A tryptophan on a helix of Peroxin-5 presents its broad aromatic ring to an 83-residue minibinder, at a site made of helical surface and adjoining loops. Nothing here has been tested at the bench: the structures and all effects on binding are computed predictions.

Target sequence: MSPEDADVHIVLGVLYNLSREYDKAIASFKTALQLKPQDYSLWNKLGATQANSIQSADAVLAYQQALDLKPNYVRAWANMGISYANQVILVWHNDRSIMLLTV

Starting binder: MLEVLKEFLEFNEEMAEEYKKDYEDEAKDIFEELEELFEELRKILDGSTEEDLPKEEARELVSKITYQAQKLVAIIEKHEPDD

Co-folded model of the target and the binder:
Amino acid sequence: MSPEDADVHIVLGVLYNLSREYDKAIASFKTALQLKPQDYSLWNKLGATQANSIQSADAVLAYQQALDLKPNYVRAWANMGISYANQVILVWHNDRSIMLLTV
Amino acid sequence: MLEVLKEFLEFNEEMAEEYKKDYEDEAKDIFEELEELFEELRKILDGSTEEDLPKEEARELVSKITYQAQKLVAIIEKHEPDD
Repeated sequence: MSPEDADVHIVLGVLYNLSREYDKAIASFKTALQLKPQDYSLWNKLGATQANSIQSADAVLAYQQALDLKPNYVRAWANMGISYANQVILVWHNDRSIMLLTV
Repeated sequence: MLEVLKEFLEFNEEMAEEYKKDYEDEAKDIFEELEELFEELRKILDGSTEEDLPKEEARELVSKITYQAQKLVAIIEKHEPDD
């Protein structure tokens, strides 16, 4: 339909994300992306919401879509880097837990 | 852990390469430090197995690379705000 319908879903996505209702925010942003699939900032917003809900692998995929649309989108590069760094930290915590159990 | 560290390294190398020509002069010290850190982490990854990975050294390199990458982003955002 019209781009105005996408705007409603974008606003809902932002509000749900601020309310920490991440599943609803993700659904809203995905609906908006069906209407505006070329909007690289929406892909970045989806990725950020997925990162907030500890879906780091899905967040990386969304950020990659943003970078495919705009390779010089520095915010998406930065957010994707944080997601990779967080994955490293999670592996470290798991290793430390395993080491503590074996002592 | 080796796979996660390899993905981390490759991603940060791609980011640095994307912006090097445009910011090489302004962020010269950052790019020089990143290239040194990338080489150090790559040596660890190439020389290690999962069993003998020097985890504390790798953790330190991840922290240093992340810090330099964030400084680079700050410079780029001042000149090319995207959001």

That tryptophan is the target's Trp77. The binder's first helix runs across it and target Tyr84, while the third helix reaches from target Trp92 to Val74. Each variant is built on, and compared with, the parent sequence, meaning the best design so far. Changes are always in the binder.

With Glu80 to Ile, the binder likely ranks alongside the parent sequence. This loop glutamate only grazes the target's Asn72, and isoleucine finds no lasting partner. With little to lose or gain here, Glu80 stays.

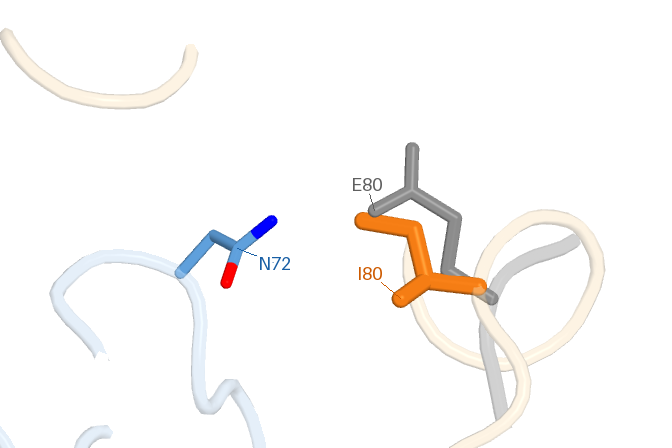
Glu80 to Ile near target Asn72, with the old side chain gray, the new one orange and target residues blue. Each close-up shows one of several predicted models, with close polar atoms joined by dashes; some don't hold up in repeat predictions, and the text doesn't count them.

Changing Val4 to Thr and Met15 to Tyr gives a variant whose predicted affinity is higher, and both are carried forward. Threonine keeps valine's contacts with target Gln87 and Val88. Further along the first helix, methionine touches only target Trp77, whereas tyrosine also covers Val74 and Ala78. That wider coverage is a plausible source of the gain, though this variant cannot separate the changes.

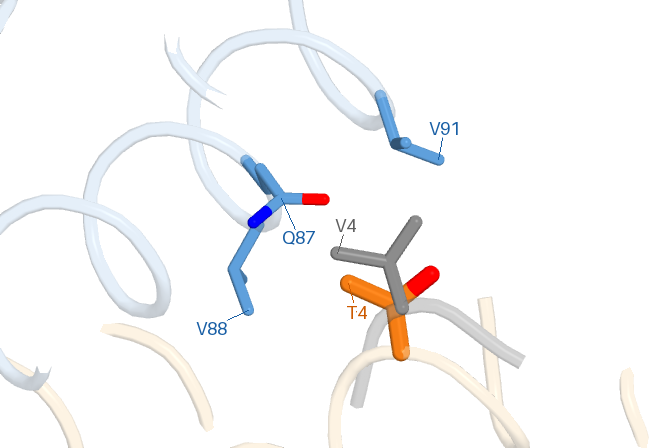
Val4 to Thr beside target Gln87, Val88 and Val91.

Introducing Phe11 to His and Arg59 to Met raises the modelled affinity greatly, and the parent sequence takes both. Histidine keeps phenylalanine's contacts with target Trp77, Met80, Gly81 and Tyr84, and its ring nitrogens add hydrogen bonds to the backbone of Trp77 and Gly81. On the third helix, methionine gives up arginine's hydrogen bond to target His93, still touches Trp92, and reaches the nonpolar Val88 and Ile89. Either could account for the improvement.

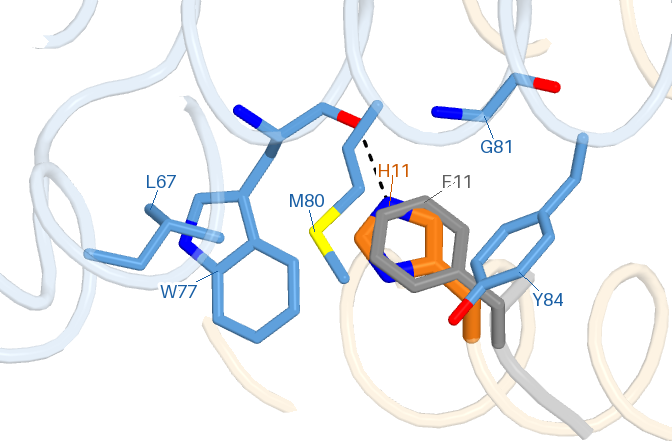
Phe11 to His among target Leu67, Trp77, Met80, Gly81 and Tyr84.

With Tyr19 to Trp, the binder likely ranks far below the parent sequence. Tyrosine, on the first helix, hydrogen-bonds to the target backbone from Asn72 to Val74 and leans against Trp77. The variant cannot be placed reliably on the target. Tryptophan is bulkier and lacks the hydroxyl, so it probably cannot reproduce that fit, and Tyr19 stays.

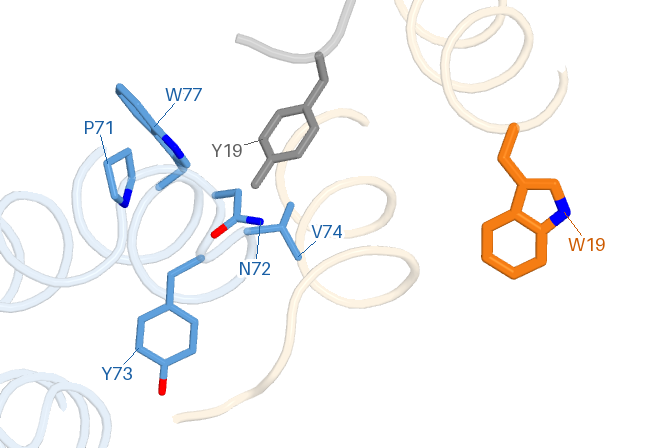
Tyr19 to Trp, overlaid on the earlier pose, with target Pro71, Asn72, Tyr73, Val74 and Trp77.

The variant pairing Glu7 to Ala with Glu18 to Met is predicted to bind more tightly, and becomes the parent sequence. Alanine still touches target Tyr84. Methionine keeps glutamate's contact with target Trp77 and extends to Pro71 and Asn72. Together the changes remove charge from the first helix beside aromatic rings, which may make that surface easier to bury.

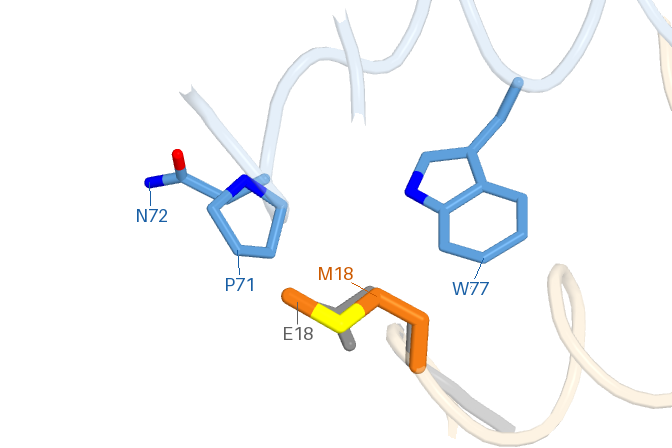
Glu18 to Met beside target Pro71, Asn72 and Trp77.

Introducing Glu77 to Leu on the binder's third helix raises its predicted affinity, and leucine is kept. The salt bridge to target Arg75 disappears, but contact with Arg75 and Val74 remains. Exposed salt bridges often contribute little, because water competes for both charges. A nonpolar side chain may better suit the valine and the arginine's hydrocarbon stem.

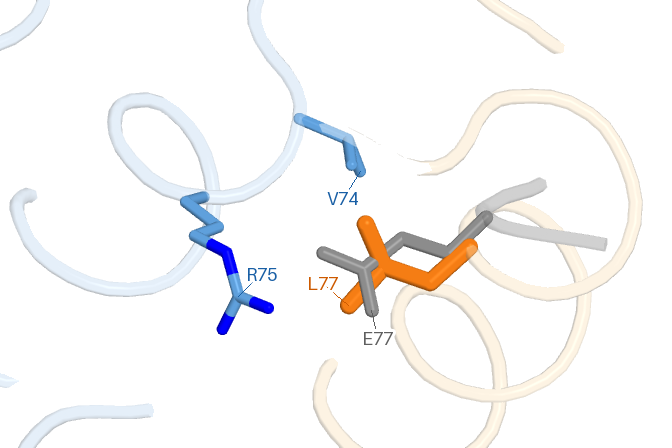
Binder Glu77 to Leu against target Val74 and Arg75.

With Glu14 to Asp, the binder likely ranks level with the parent sequence. Both acids touch target Trp77 from the first helix, so the shorter reach seems unimportant. Glu14 remains.

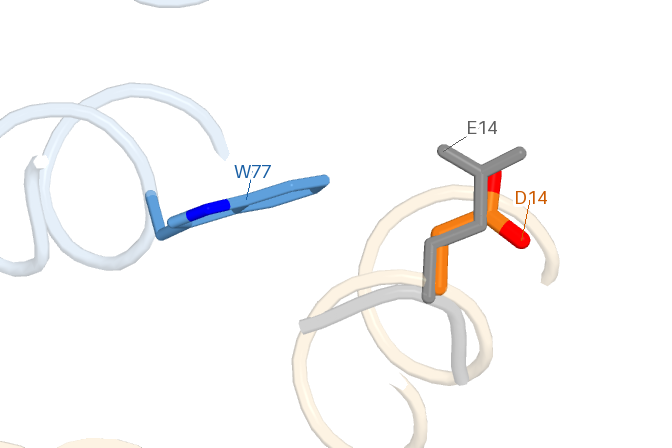
Glu14 to Asp beside target Trp77.

The Ala7 to Leu variant has about the same computed affinity as the parent sequence. Leucine meets target Tyr84 as alanine does, and its extra carbons find no new partner. Alanine is retained.

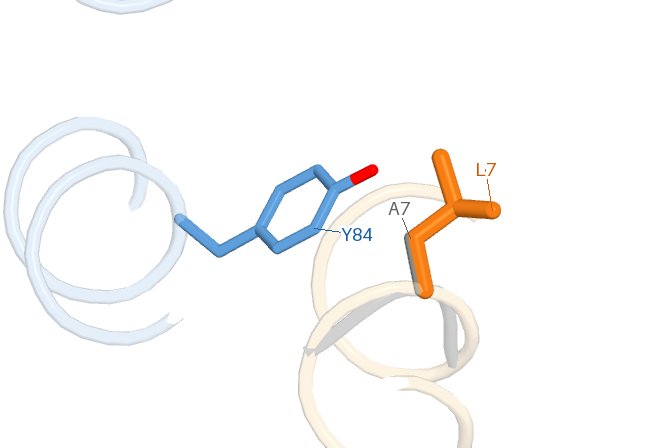
Ala7 to Leu beside target Tyr84.

Introducing Tyr15 to Ser sharply lowers the predicted affinity, so tyrosine stays. Serine still touches target Trp77 but cannot reach Val74 or Ala78. Because this change stands alone, it supports the idea that a large side chain is needed to span that patch.

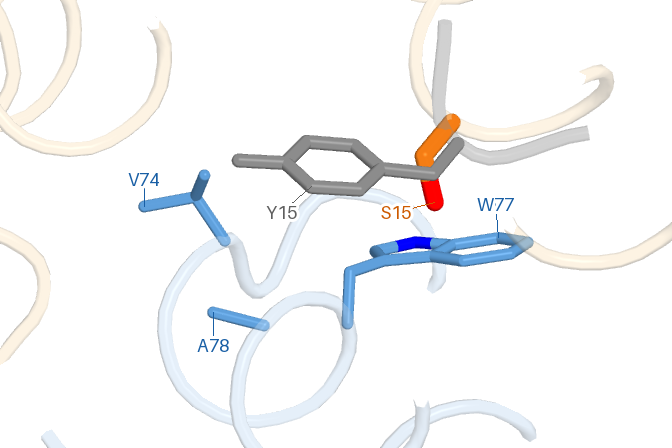
Tyr15 to Ser with target Val74, Trp77 and Ala78.

With Asp83 to Asn, the binder likely ranks above the parent sequence, and the change is adopted. In the parent, this last residue of the tail only brushes the target. Asparagine settles against target Asn72, Tyr73 and Val74, hydrogen-bonding to Asn72 and to the backbone of the other two. An amide can donate hydrogen bonds where a carboxylate only accepts them, which may explain the new seating. The backbone of binder Pro81 also gains a hydrogen bond to target Arg75.

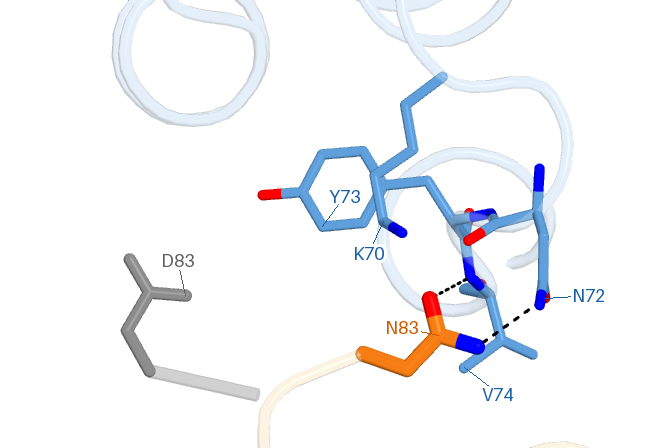
Asp83 to Asn, with the old binder overlaid on the new pose, near target Lys70, Asn72, Tyr73 and Val74.

For Ile76 to Tyr, the modelled affinity is much lower, and the variant is dropped. Either side chain touches target Val74 from the third helix, but with tyrosine here, binder Tyr19 loses its hydrogen bonds to target Asn72, Tyr73 and Val74. The larger residue appears to disturb its neighbors' fit.

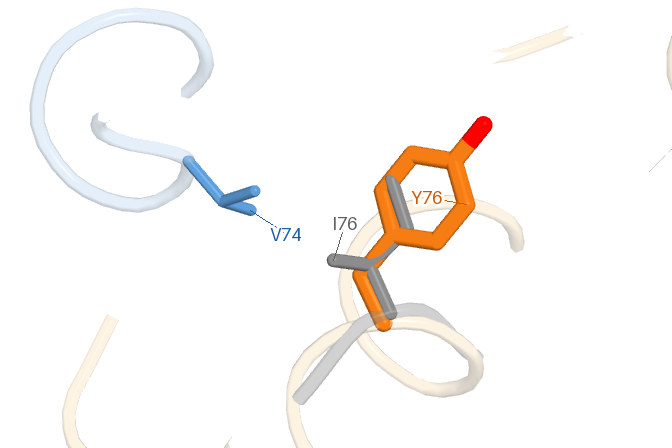
Ile76 to Tyr beside target Val74.

Introducing Phe8 to Tyr and Asn83 to Glu lowers the expected affinity, so neither is kept. On the first helix, the ring at position 8 still meets target Tyr84 and Ala85. Glutamate trades asparagine's hydrogen bonds for a salt bridge with target Arg75, and binder Asp82 forms one too. The trade looks unfavorable, although the added hydroxyl at position 8 could also carry a cost.

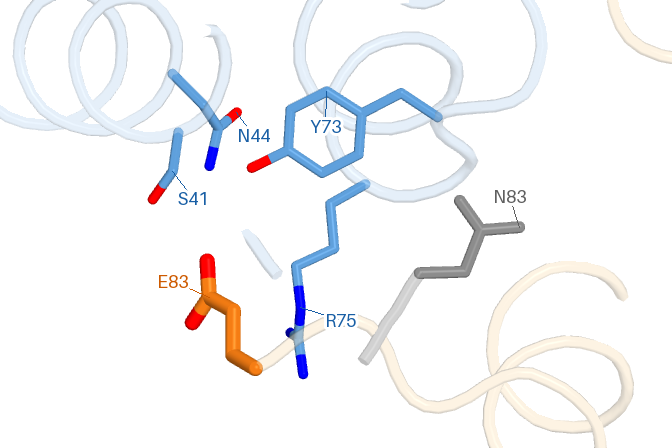
Asn83 to Glu, with the old binder overlaid on the new pose, near target Ser41, Asn44, Tyr73 and Arg75.

With Tyr15 to Met and Leu77 to Phe, the binder likely ranks below the parent sequence, which stands. Phenylalanine touches target Val74 and Arg75 just as leucine does. Methionine, like serine, holds on to target Trp77 but loses Val74 and Ala78. This fits a preference for the ring at position 15, without clearing phenylalanine of a role.

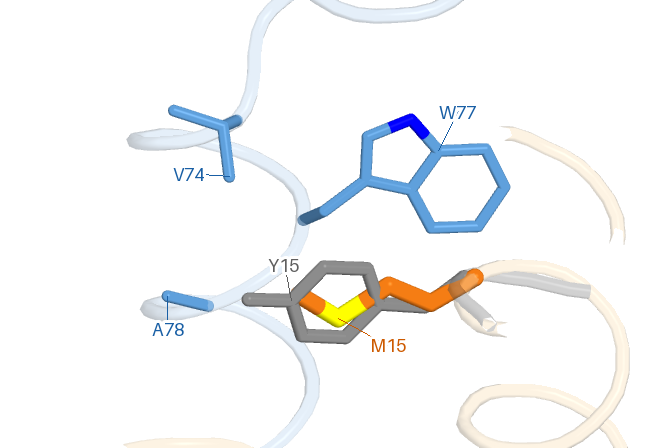
Tyr15 to Met with target Val74, Trp77 and Ala78.

Combining His11 to Gln with Leu77 to Met gives a far lower predicted affinity, and both are discarded. Glutamine keeps the hydrogen bond to the backbone of target Trp77 but loses the one to Gly81. Methionine preserves leucine's contacts, while binder Tyr15 slips off target Ala78. Histidine's rigid ring may bridge the backbone sites better than a flexible amide, though the second change clouds that reading.

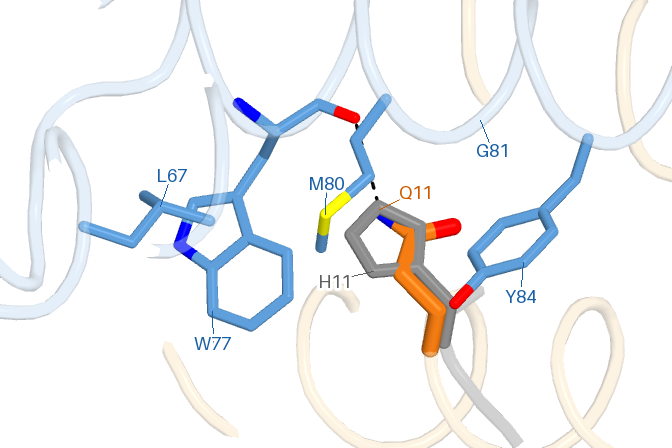
His11 to Gln among target Leu67, Trp77, Met80, Gly81 and Tyr84.

Introducing Tyr15 to Thr and Met59 to Phe lowers the computed affinity, leaving the parent sequence in place. Threonine touches only target Trp77. Phenylalanine keeps target Ile89 and Trp92 but exchanges Val88 for His93. Lost coverage at either position could be responsible.

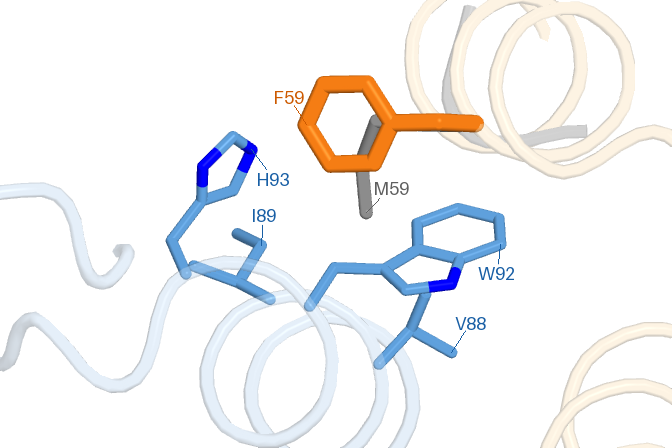
Met59 to Phe with target Val88, Ile89, Trp92 and His93.

With Met1 to Pro and Lys55 to Pro, the binder likely ranks far below the parent sequence, and neither is adopted. In the parent, Met1 lies against target Val88, Val91 and Trp92, and Lys55 also touches Trp92. The variant yields no dependable binding arrangement. Proline lacks a backbone NH and may distort the third helix at position 55, but the loss of methionine could matter too.

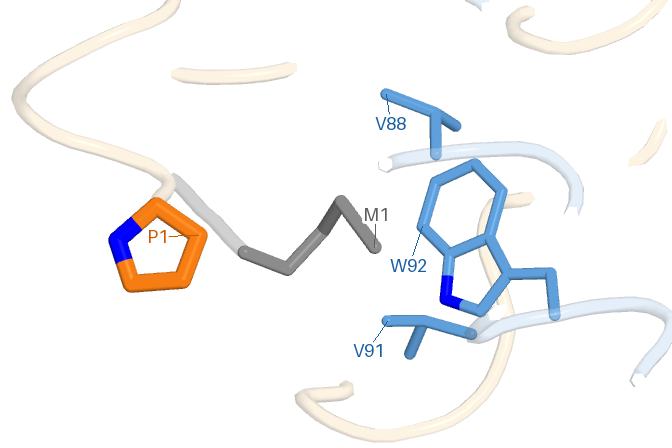
Met1 to Pro, overlaid on the earlier pose, with target Val88, Val91 and Trp92.

The predicted affinity of the Leu53 to Ile variant is essentially unchanged. From a binder loop, either isomer offers similar nonpolar surface to target Trp92. Leucine stays.

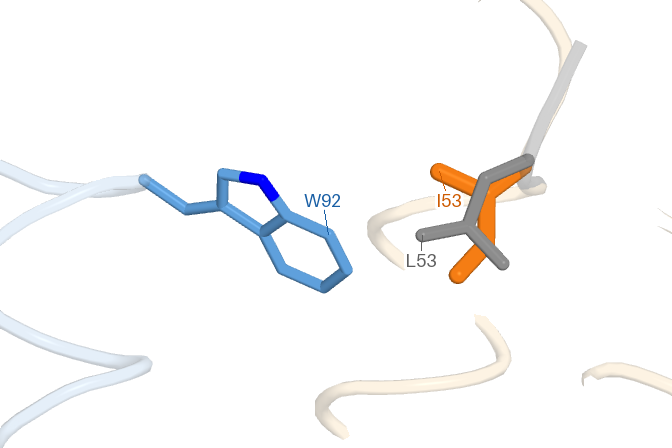
Leu53 to Ile beside target Trp92.

Introducing Glu14 to Leu and Asn83 to Leu lowers the modelled affinity, and the pair is set aside. Position 14 still touches target Trp77. At position 83, leucine contacts only target Val74, and its side chain cannot hydrogen-bond. As with glutamate, losing the amide is a plausible cause, though again a second change is present.

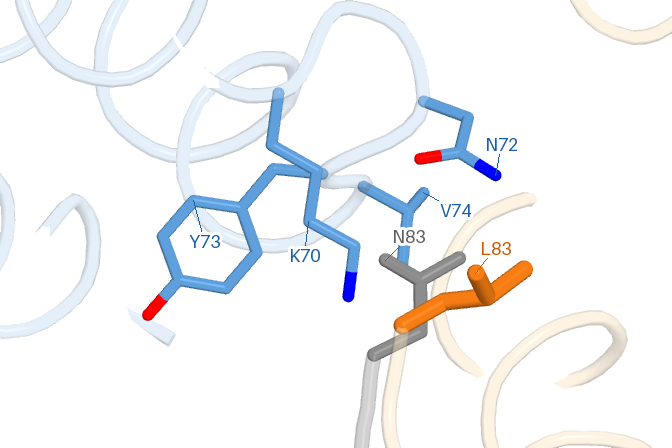
Asn83 to Leu near target Lys70, Asn72, Tyr73 and Val74.

With Met1 to Val and Ile76 to Met, the binder likely ranks far below the parent sequence, and both are rejected. Valine keeps target Val88, Val91 and Trp92, and the new methionine keeps Val74, so direct contacts do not explain the drop. However, binder Tyr15 loses target Val74 and Ala78, hinting that replacing Ile76 again unsettles nearby residues.

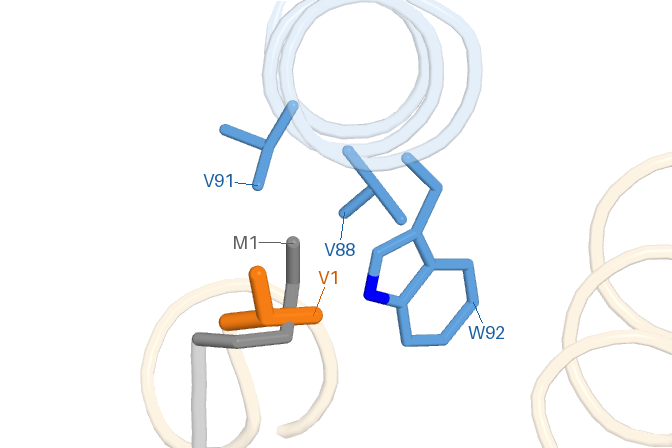
Met1 to Val with target Val88, Val91 and Trp92.

The best design overall is the Asp83 to Asn variant, which also carries Thr4, Ala7, His11, Tyr15, Met18, Met59 and Leu77. It is predicted to bind far better than the starting binder, with a confidently modelled interface.

Final binder: MLETLKAFLEHNEEYAEMYKKDYEDEAKDIFEELEELFEELRKILDGSTEEDLPKEEAMELVSKITYQAQKLVAIILKHEPDN

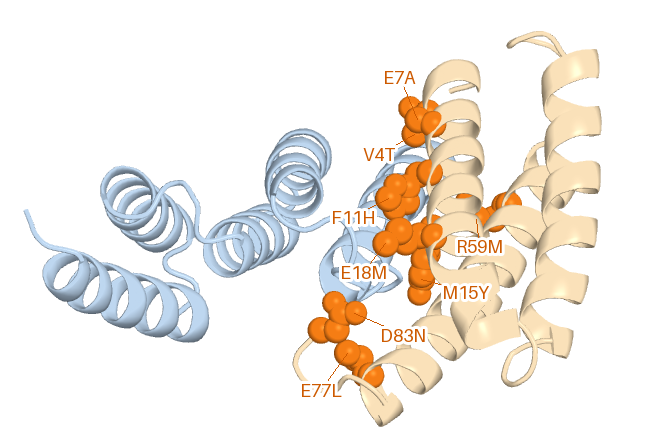
The final complex, with the target pale blue, the binder pale orange and side chains that differ from the start as orange spheres.

For this target, the predictions favor nonpolar coverage combined with hydrogen bonds to its backbone. Around target Trp77 and Val74, they favor a large aromatic at binder position 15, tyrosine at 19, isoleucine at 76 and leucine rather than glutamate at 77. A neutral amide at 83 suits the target's Asn72 to Val74 stretch. Histidine at 11, methionine at 18 and methionine at 59, the last facing target Val88, Ile89 and Trp92, are supported only as members of paired changes. Binder positions 7, 14, 53 and 80 tolerate the single replacements tried.

The predictions argue against shrinking position 15, enlarging 19 or 76, and placing prolines at 1 and 55 together. They also give no reason to pursue a salt bridge with target Arg75 at the expense of close nonpolar contact or the tail's hydrogen bonds.